# Substitutions in a minibinder against a Bacteroides PG0870-related protein

The target is a PG0870-related protein from Bacteroides.

Target sequence: MEKEYRYSLDNRRGANFIHICPNCGKRKFKRYIDNTTMEYIAEDVGKCNRLIKCGFHKPPKVHFQEHPEEKTKRNELYRKKKATKIPN

Starting binder: GPPPAVLELRALLARLEAVVDAYAKVDEDDEESEENDRLNRAHNAIMQRMDFVVGDDWSAAELAPYSGRVNPRVFRAIMIRVIERLAAAQ

Folding the sequences together gives this model.
Amino acid sequence: MEKEYRYSLDNRRGANFIHICPNCGKRKFKRYIDNTTMEYIAEDVGKCNRLIKCGFHKPPKVHFQEHPEEKTKRNELYRKKKATKIPN
Amino acid sequence: GPPPAVLELRALLARLEAVVDAYAKVDEDDEESEENDRLNRAHNAIMQRMDFVVGDDWSAAELAPYSGRVNPRVFRAIMIRVIERLAAAQ
């Protein structure tokens, strides 16, 4: 089944899938996954679930502006997987 | 008519306003709140859909406030700004 988004917030439930927020220090932080690799992008790339009291967010696009070489590598992987049809 | 992206973002804005208003009734720090969990997932889905719809069309002026401390009012303001810019570019 193909993922609709290249990068998505980790929606899995459970203590292993929520992390310490780099802004507020509470374990309320959801990290972005690269759906090509199924790995987290970076420890500070995500969104704090304390929307009102904290609101910290670092989207993948901002991360890739800081790391253009990483963006290039991930785009190549995405393009290759798209050309070879992602497995079910 | 308006571009498909503008139509979708307008619908997302209505969803965002409803979700943010609902947060007034929950304790964000209550680890056992099913309503908080539901609202978090709904809000995250809105954010991810906006990211997809806008794609590479983010301006620097919009993207800068989209990182850091993005409270509900800031997110709403960013979405409105993006909608207005995309509608005007038609």
């Amino acid at each position: 089944m193909e993922k609709e988004y290249r990068y998505s917030l980790d929606n899995r439930r459970g203590a292993n899938f929520i992390h310490i927020c780099p802004n507020c220090g509470k374990r309320k932080f959801k990290r972005y996954i690269d759906n090509t690799t199924m790995e987290y992008i970076a420890e500070d790339v995500g969104k704090c679930n304390r929307l009102i009291k904290c609101g910290f967010h670092k989207p993948p696009k901002v991360h890739f502006q800081e790391h253009p070489e990483e963006k290039t590598k991930r785009n190549e992987l995405y393009r290759k997987k798209k050309a070879t049809k992602i497995p079910n | 008519g308006p571009p498909p992206a503008v139509l979708e973002l307008r619908a997302l804005l209505a969803r965002l306003e409803a979700v943010v208003d609902a947060y007034a009734k929950v304790d964000e720090d209550d680890e056992e709140s099913e309503e908080n969990d539901r609202l978090n997932r709904a809000h995250n889905a809105i954010m991810q859909r906006m990211d997809f719809v806008v794609g590479d069309d983010w301006s620097a002026a919009e993207l800068a406030p989209y990182s850091g401390r993005v409270n509900p009012r800031v997110f709403r303001a960013i979405m409105i700004r993006v909608i207005e810019r995309l509608a005007a570019a038609q």

Every structure and binding outcome here is computed, and none has been measured.

## 1. Glutamate 28 to aspartate

The binder's Glu28, in a loop, hydrogen bonds to the backbone of target Leu51, Ile52 and Lys53. With aspartate here, predicted binding strength seems about level with the starting design. The shorter acid still reaches those backbone groups, which probably explains the tie. The starting design stays.

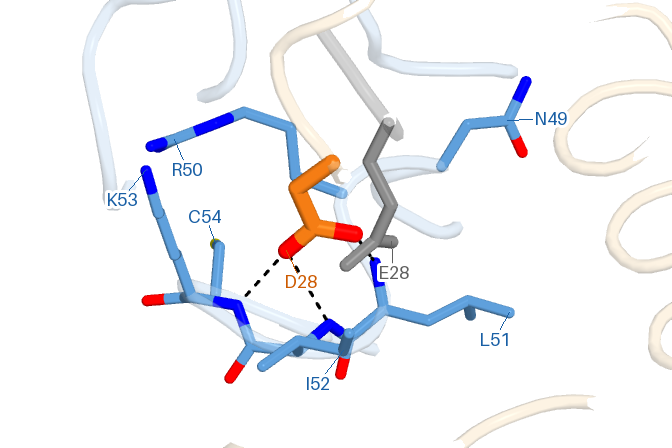
Glutamate 28 (gray) to aspartate (orange), with target Asn49 through Cys54 in blue. Only one of the repeated predictions is pictured each time, with dashes for its possible hydrogen bonds; the text counts only contacts that most of the models share.

## 2. Arginine 49 to glutamine

On the binder's second helix, Arg49 forms a salt bridge with target Glu4. Glutamine appears to impair predicted binding. It only grazes target Tyr5 and has no charge to pair with Glu4, the likely cost. Arginine stays.

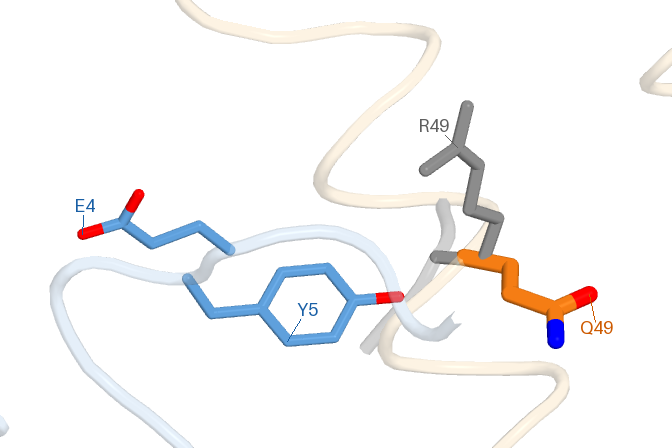
Arginine 49 to glutamine, near target Glu4 and Tyr5.

## 3. Asparagine 44 to phenylalanine

Asn44, on the same binder helix, rests against target Leu9 and Lys47 and hydrogen bonds to the lysine. With phenylalanine present, the binder's hold is expected to loosen. The ring meets target Ser8, Leu9 and Tyr32, but that packing apparently cannot replace the polar link to Lys47.

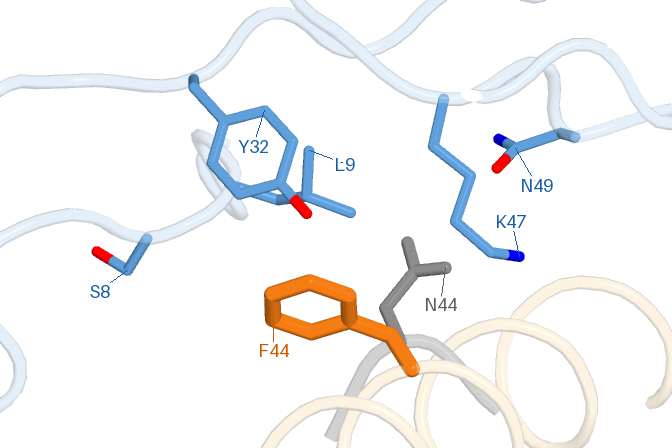
Asparagine 44 to phenylalanine, among target Ser8, Leu9, Tyr32 and Lys47.

## 4. Glutamine 48 to leucine

The binder's Gln48, a turn further along, touches target Tyr5, Ser8 and Leu9 and hydrogen bonds to the Leu9 backbone. The leucine variant is predicted to underperform the best design so far. Leucine still touches Tyr5 and Ser8, but its nonpolar side chain cannot bond to Leu9, a plausible cause. Backbone hydrogen bonds from binder Tyr66 and Gly68 to target His57 also disappear.

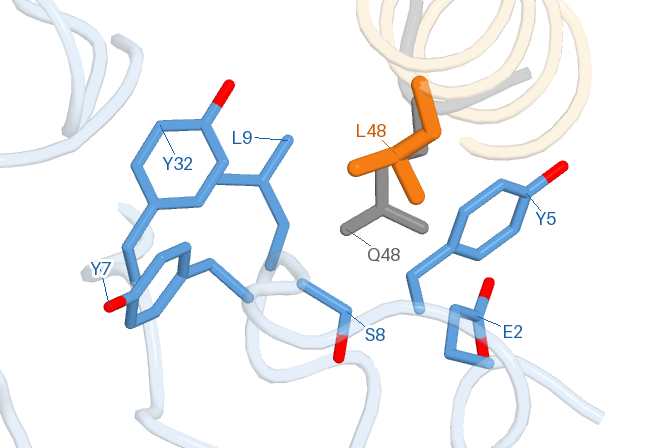
Glutamine 48 to leucine, beside target Tyr5, Ser8 and Leu9.

## 5. Asparagine 44 to tryptophan

Tryptophan replaces the binder's small amide beside target Leu9 and Lys47. Compared with the best design so far, the computed outcome is a loss. The indole touches both residues, reaches target Ser8 and hydrogen bonds to target Tyr32. However, this position's hydrogen bond to Lys47 goes, as does binder Gln48's to Leu9, suggesting that the bulk displaces more useful interactions.

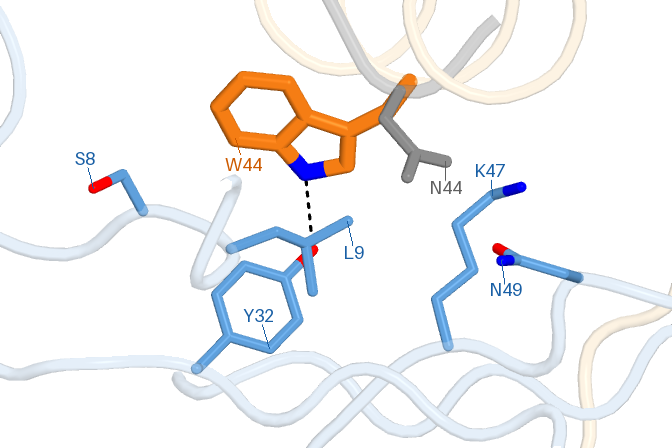
Asparagine 44 to tryptophan, among target Ser8, Leu9, Tyr32 and Lys47.

## 6. Phenylalanine 52 to histidine

Phe52, late in the binder's second helix, lies against target Tyr5. Predicted binding strength for the histidine variant seems higher than for the best design so far, and the substitution is carried forward.

The smaller, more polar ring keeps the same partner, so local contacts do not explain the gain. It may arise elsewhere: binder Tyr23 now hydrogen bonds to the backbone of target Asn49 and Leu51.

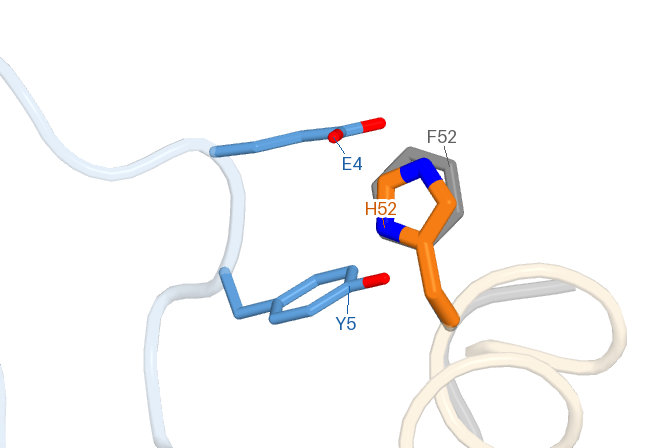
Phenylalanine 52 to histidine, near target Glu4 and Tyr5.

## 7. Glutamate 28 to aspartate, with His52

In the updated binder, Glu28 still bonds to the backbone of target Leu51, Ile52 and Lys53. Shortening it here appears to impair predicted binding. Asp28 touches Ile52 and Lys53 but loses the hydrogen bonds it kept in variant 1. Its reach may be marginal, so that a small shift in the complex breaks them.

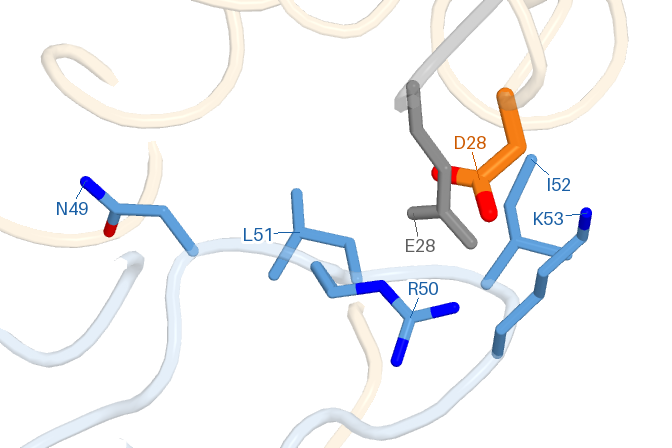
Glutamate 28 to aspartate, beside target Asn49 through Lys53.

## 8. Aspartate 37 to arginine

Asp37, early in the binder's second helix, makes a salt bridge with target Arg13. With arginine in its place, the modelled hold loosens. Two positive side chains now sit close together, so repulsion probably replaces attraction. Binder Tyr23 also loses its hydrogen bond to target Leu51.

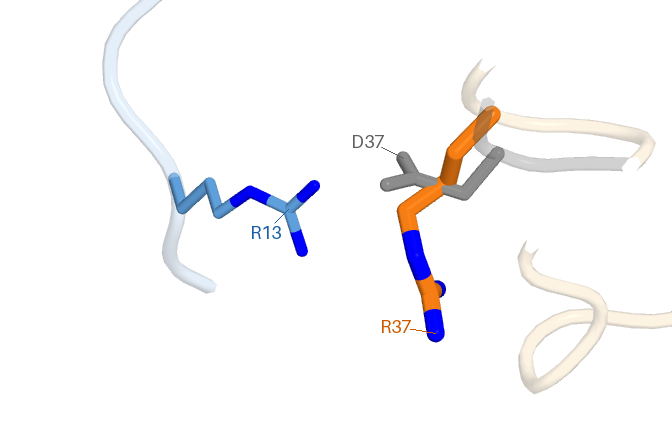
Aspartate 37 to arginine, near target Arg13.

## 9. Aspartate 37 to glutamate

This substitution lengthens the binder acid paired with target Arg13. Set against the best design so far, it is predicted to fall short. Glu37 only brushes Arg13, and binder Tyr23 again loses its bond to target Leu51. The salt bridge seems to depend on geometry as well as charge.

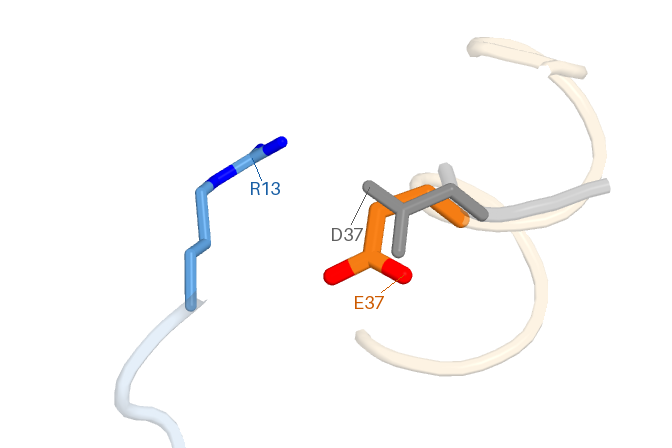
Aspartate 37 to glutamate, near target Arg13.

## 10. Glutamine 48 to aspartate

The binder's Gln48 currently touches target Ser8 and Leu9 and bonds to the Leu9 backbone. The predicted outcome for aspartate is a gain, and it joins His52 in the best design so far.

Unlike leucine, Asp48 keeps the Leu9 hydrogen bond while lying against target Tyr5 and Ser8. Nearby, binder Asp51 gains a hydrogen bond to target Tyr32. The shorter side chain may let the helix settle where both bonds can form.

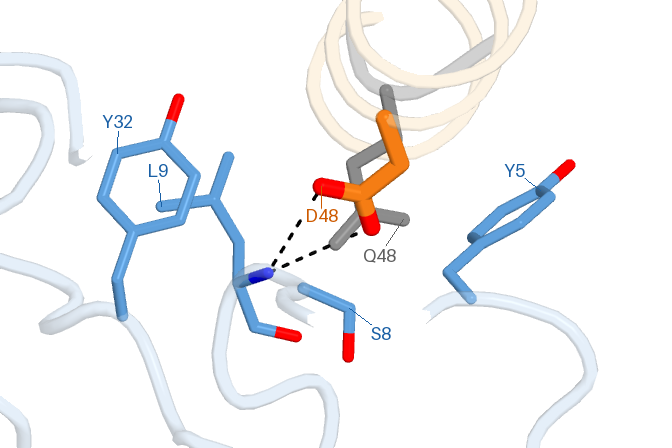
Glutamine 48 to aspartate, among target Tyr5, Ser8, Leu9 and Tyr32.

## 11. Aspartate 51 to serine

Asp51, on the binder's second helix, supplies that hydrogen bond to target Tyr32. With serine, computed binding strength seems far lower than for the best design so far. Ser51 merely skims target Tyr5 and is probably too short to reach Tyr32. Binder Asp56 and Trp58 also let go of target Lys61, which may account for the size of the drop.

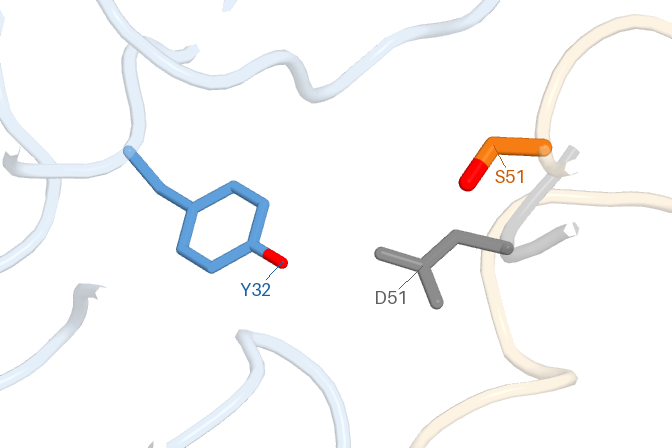
Aspartate 51 to serine, near target Tyr32.

## 12. Aspartate 56 to glutamate

In the loop after the binder's second helix, Asp56 forms a salt bridge with target Lys61. Glutamate appears to impair predicted binding severely. It lies against target Tyr7 instead, while binder Trp58 loses Lys61 and binder Asp51 loses its bond to target Tyr32. The extra methylene seems to unsettle the whole patch.

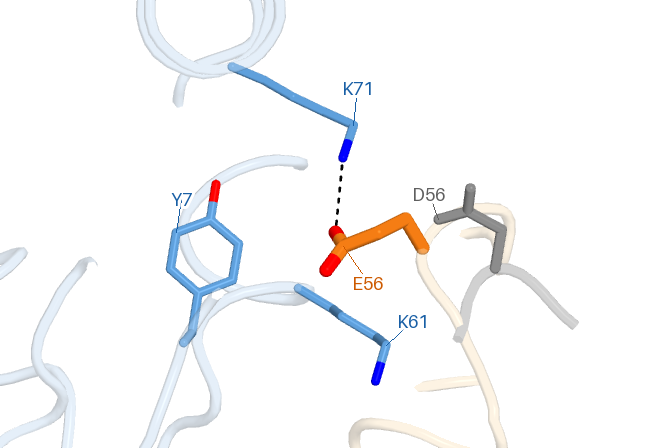
Aspartate 56 to glutamate, with target Tyr7, Lys61 and Lys71.

## 13. Tryptophan 58 to aspartate

Trp58, in the same binder loop, leans on target Lys61. With aspartate present, the hold is expected to loosen greatly. Despite its complementary charge, Asp58 finds no lasting partner, and binder Asp56 and Leu63 lose their interactions with Lys61. A lysine's stem is hydrocarbon, and the indole probably steadies it for the salt bridge.

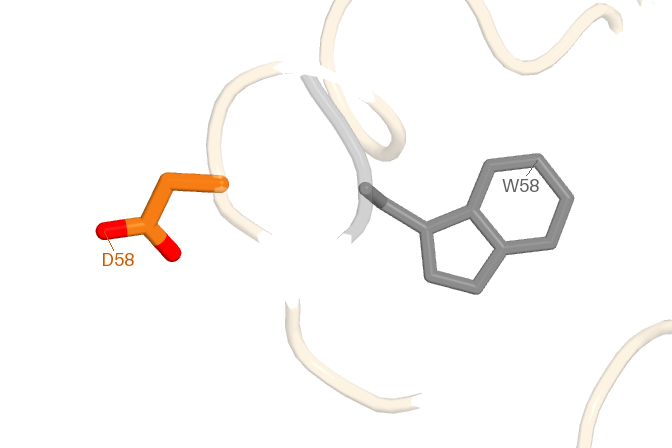
Tryptophan 58 to aspartate, with the old binder overlaid on the new pose and no target residue near enough to draw.

## 14. Asparagine 44 to glutamine

The binder's Asn44 still touches target Leu9 and hydrogen bonds to target Lys47. The longer amide is predicted to underperform the best design so far by a wide margin. Gln44 keeps Leu9 but trades Lys47 for target Lys30, and binder Tyr23 loses its bond to target Leu51. Every replacement tried here gives up this position's Lys47 hydrogen bond, suggesting that asparagine's length and polarity both matter.

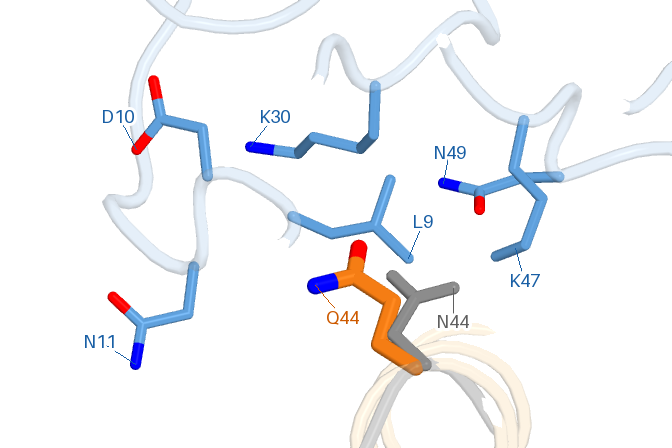
Asparagine 44 to glutamine, among target Leu9, Lys30 and Lys47.

## 15. Tyrosine 23 to phenylalanine

Tyr23, on the binder's first helix, nestles against target Leu51 and Ile52 and hydrogen bonds to the backbone of target Asn49 and Leu51. The computed outcome for phenylalanine is a large loss against the best design so far. The ring keeps only its Leu51 contact. The missing hydroxyl, which made the backbone bonds, is the likely reason.

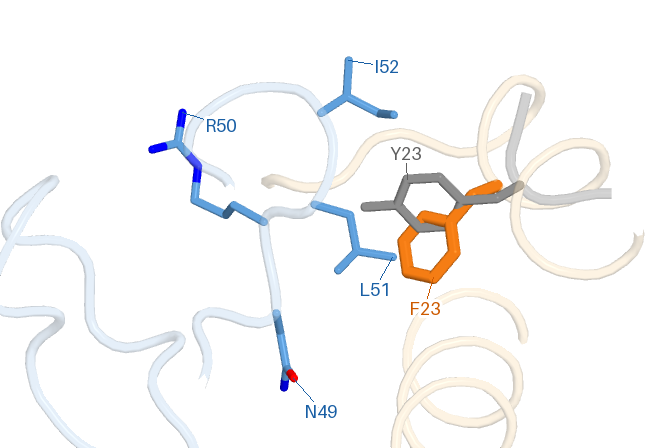
Tyrosine 23 to phenylalanine, beside target Asn49 through Ile52.

## 16. Arginine 49 to tyrosine

The binder's Arg49 pairs with target Glu4 and now also rests on target Tyr5. Predicted binding strength with tyrosine seems far below that of the best design so far. Tyr49 makes no consistent contact, and binder Asp37 loses its salt bridge to target Arg13. As with glutamine, removing the positive charge opposite Glu4 probably drives the loss.

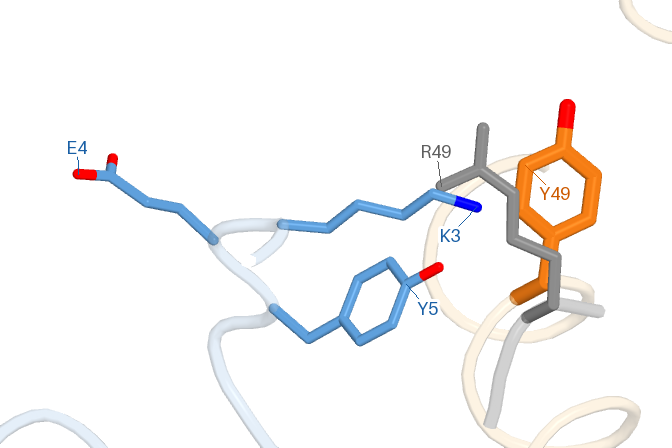
Arginine 49 to tyrosine, near target Lys3, Glu4 and Tyr5.

## 17. Methionine 47 to tryptophan

Met47, on the binder's second helix, fits against target Lys47 and His57. Tryptophan appears to impair modelled binding. It keeps His57 but exchanges Lys47 for target Pro59, and binder Glu28 loses its bond to the target's Leu51 backbone. The rigid ring may shift the binder, at a cost that a new salt bridge from binder Glu31 to target Arg50 does not cover.

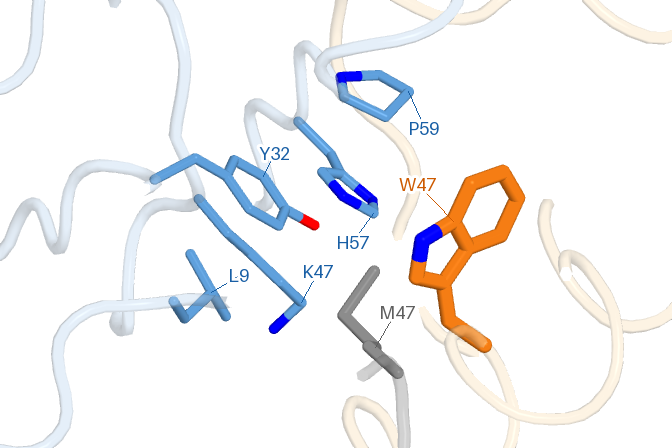
Methionine 47 to tryptophan, among target Lys47, His57 and Pro59.

## 18. Methionine 47 to phenylalanine

A smaller ring now replaces the binder methionine that touches target Lys47 and His57. With phenylalanine present, the hold is predicted to loosen. It too meets target His57 and Pro59 while leaving Lys47, and binder Tyr23 and Asp48 lose their bonds to target Leu51 and Leu9, respectively. Flexible methionine seems to suit this spot better than either ring.

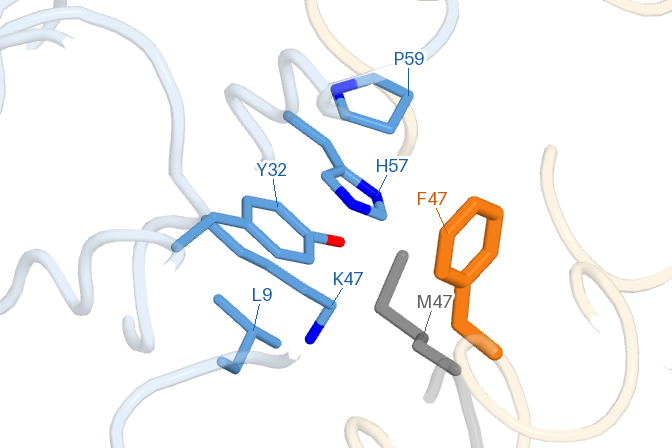
Methionine 47 to phenylalanine, among target Lys47, His57 and Pro59.

## The best design and what this target wants

The best design overall is variant 10, carrying phenylalanine 52 to histidine and glutamine 48 to aspartate. It is predicted to bind better than the start, and its interface is modelled with confidence.

Final binder: GPPPAVLELRALLARLEAVVDAYAKVDEDDEESEENDRLNRAHNAIMDRMDHVVGDDWSAAELAPYSGRVNPRVFRAIMIRVIERLAAAQ

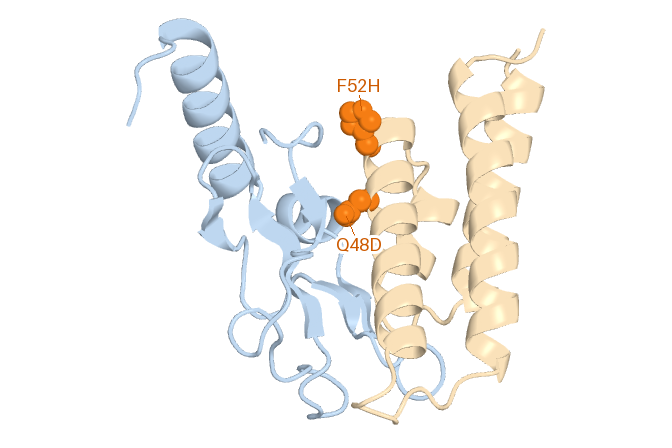
The final complex, with the target pale blue, the binder pale orange and the substituted Asp48 and His52 side chains as orange spheres.

The predictions favor polar side chains that reach the target's backbone. The target loop from Asn49 to Lys53 is best served by a tyrosine hydroxyl at binder position 23 and a glutamate at 28, where aspartate is less dependable. Target Leu9 calls for a hydrogen-bonding group at binder position 48, with aspartate the best tried.

Along the binder's second helix, they favor a short amide at 44 and a flexible methionine at 47 against target Lys47, aspartate at 51 for target Tyr32, and histidine at 52 beside target Tyr5. They also favor matched charges: binder Asp37 with target Arg13, binder Arg49 with target Glu4, and binder Asp56 with target Lys61, supported by the binder's Trp58 ring.

The changes to avoid, by these predictions, are aromatic rings at binder positions 44 and 47, removal of those polar groups or the Trp58 ring, and lengthening at 37, 44 or 56, where even one extra methylene weakens modelled binding.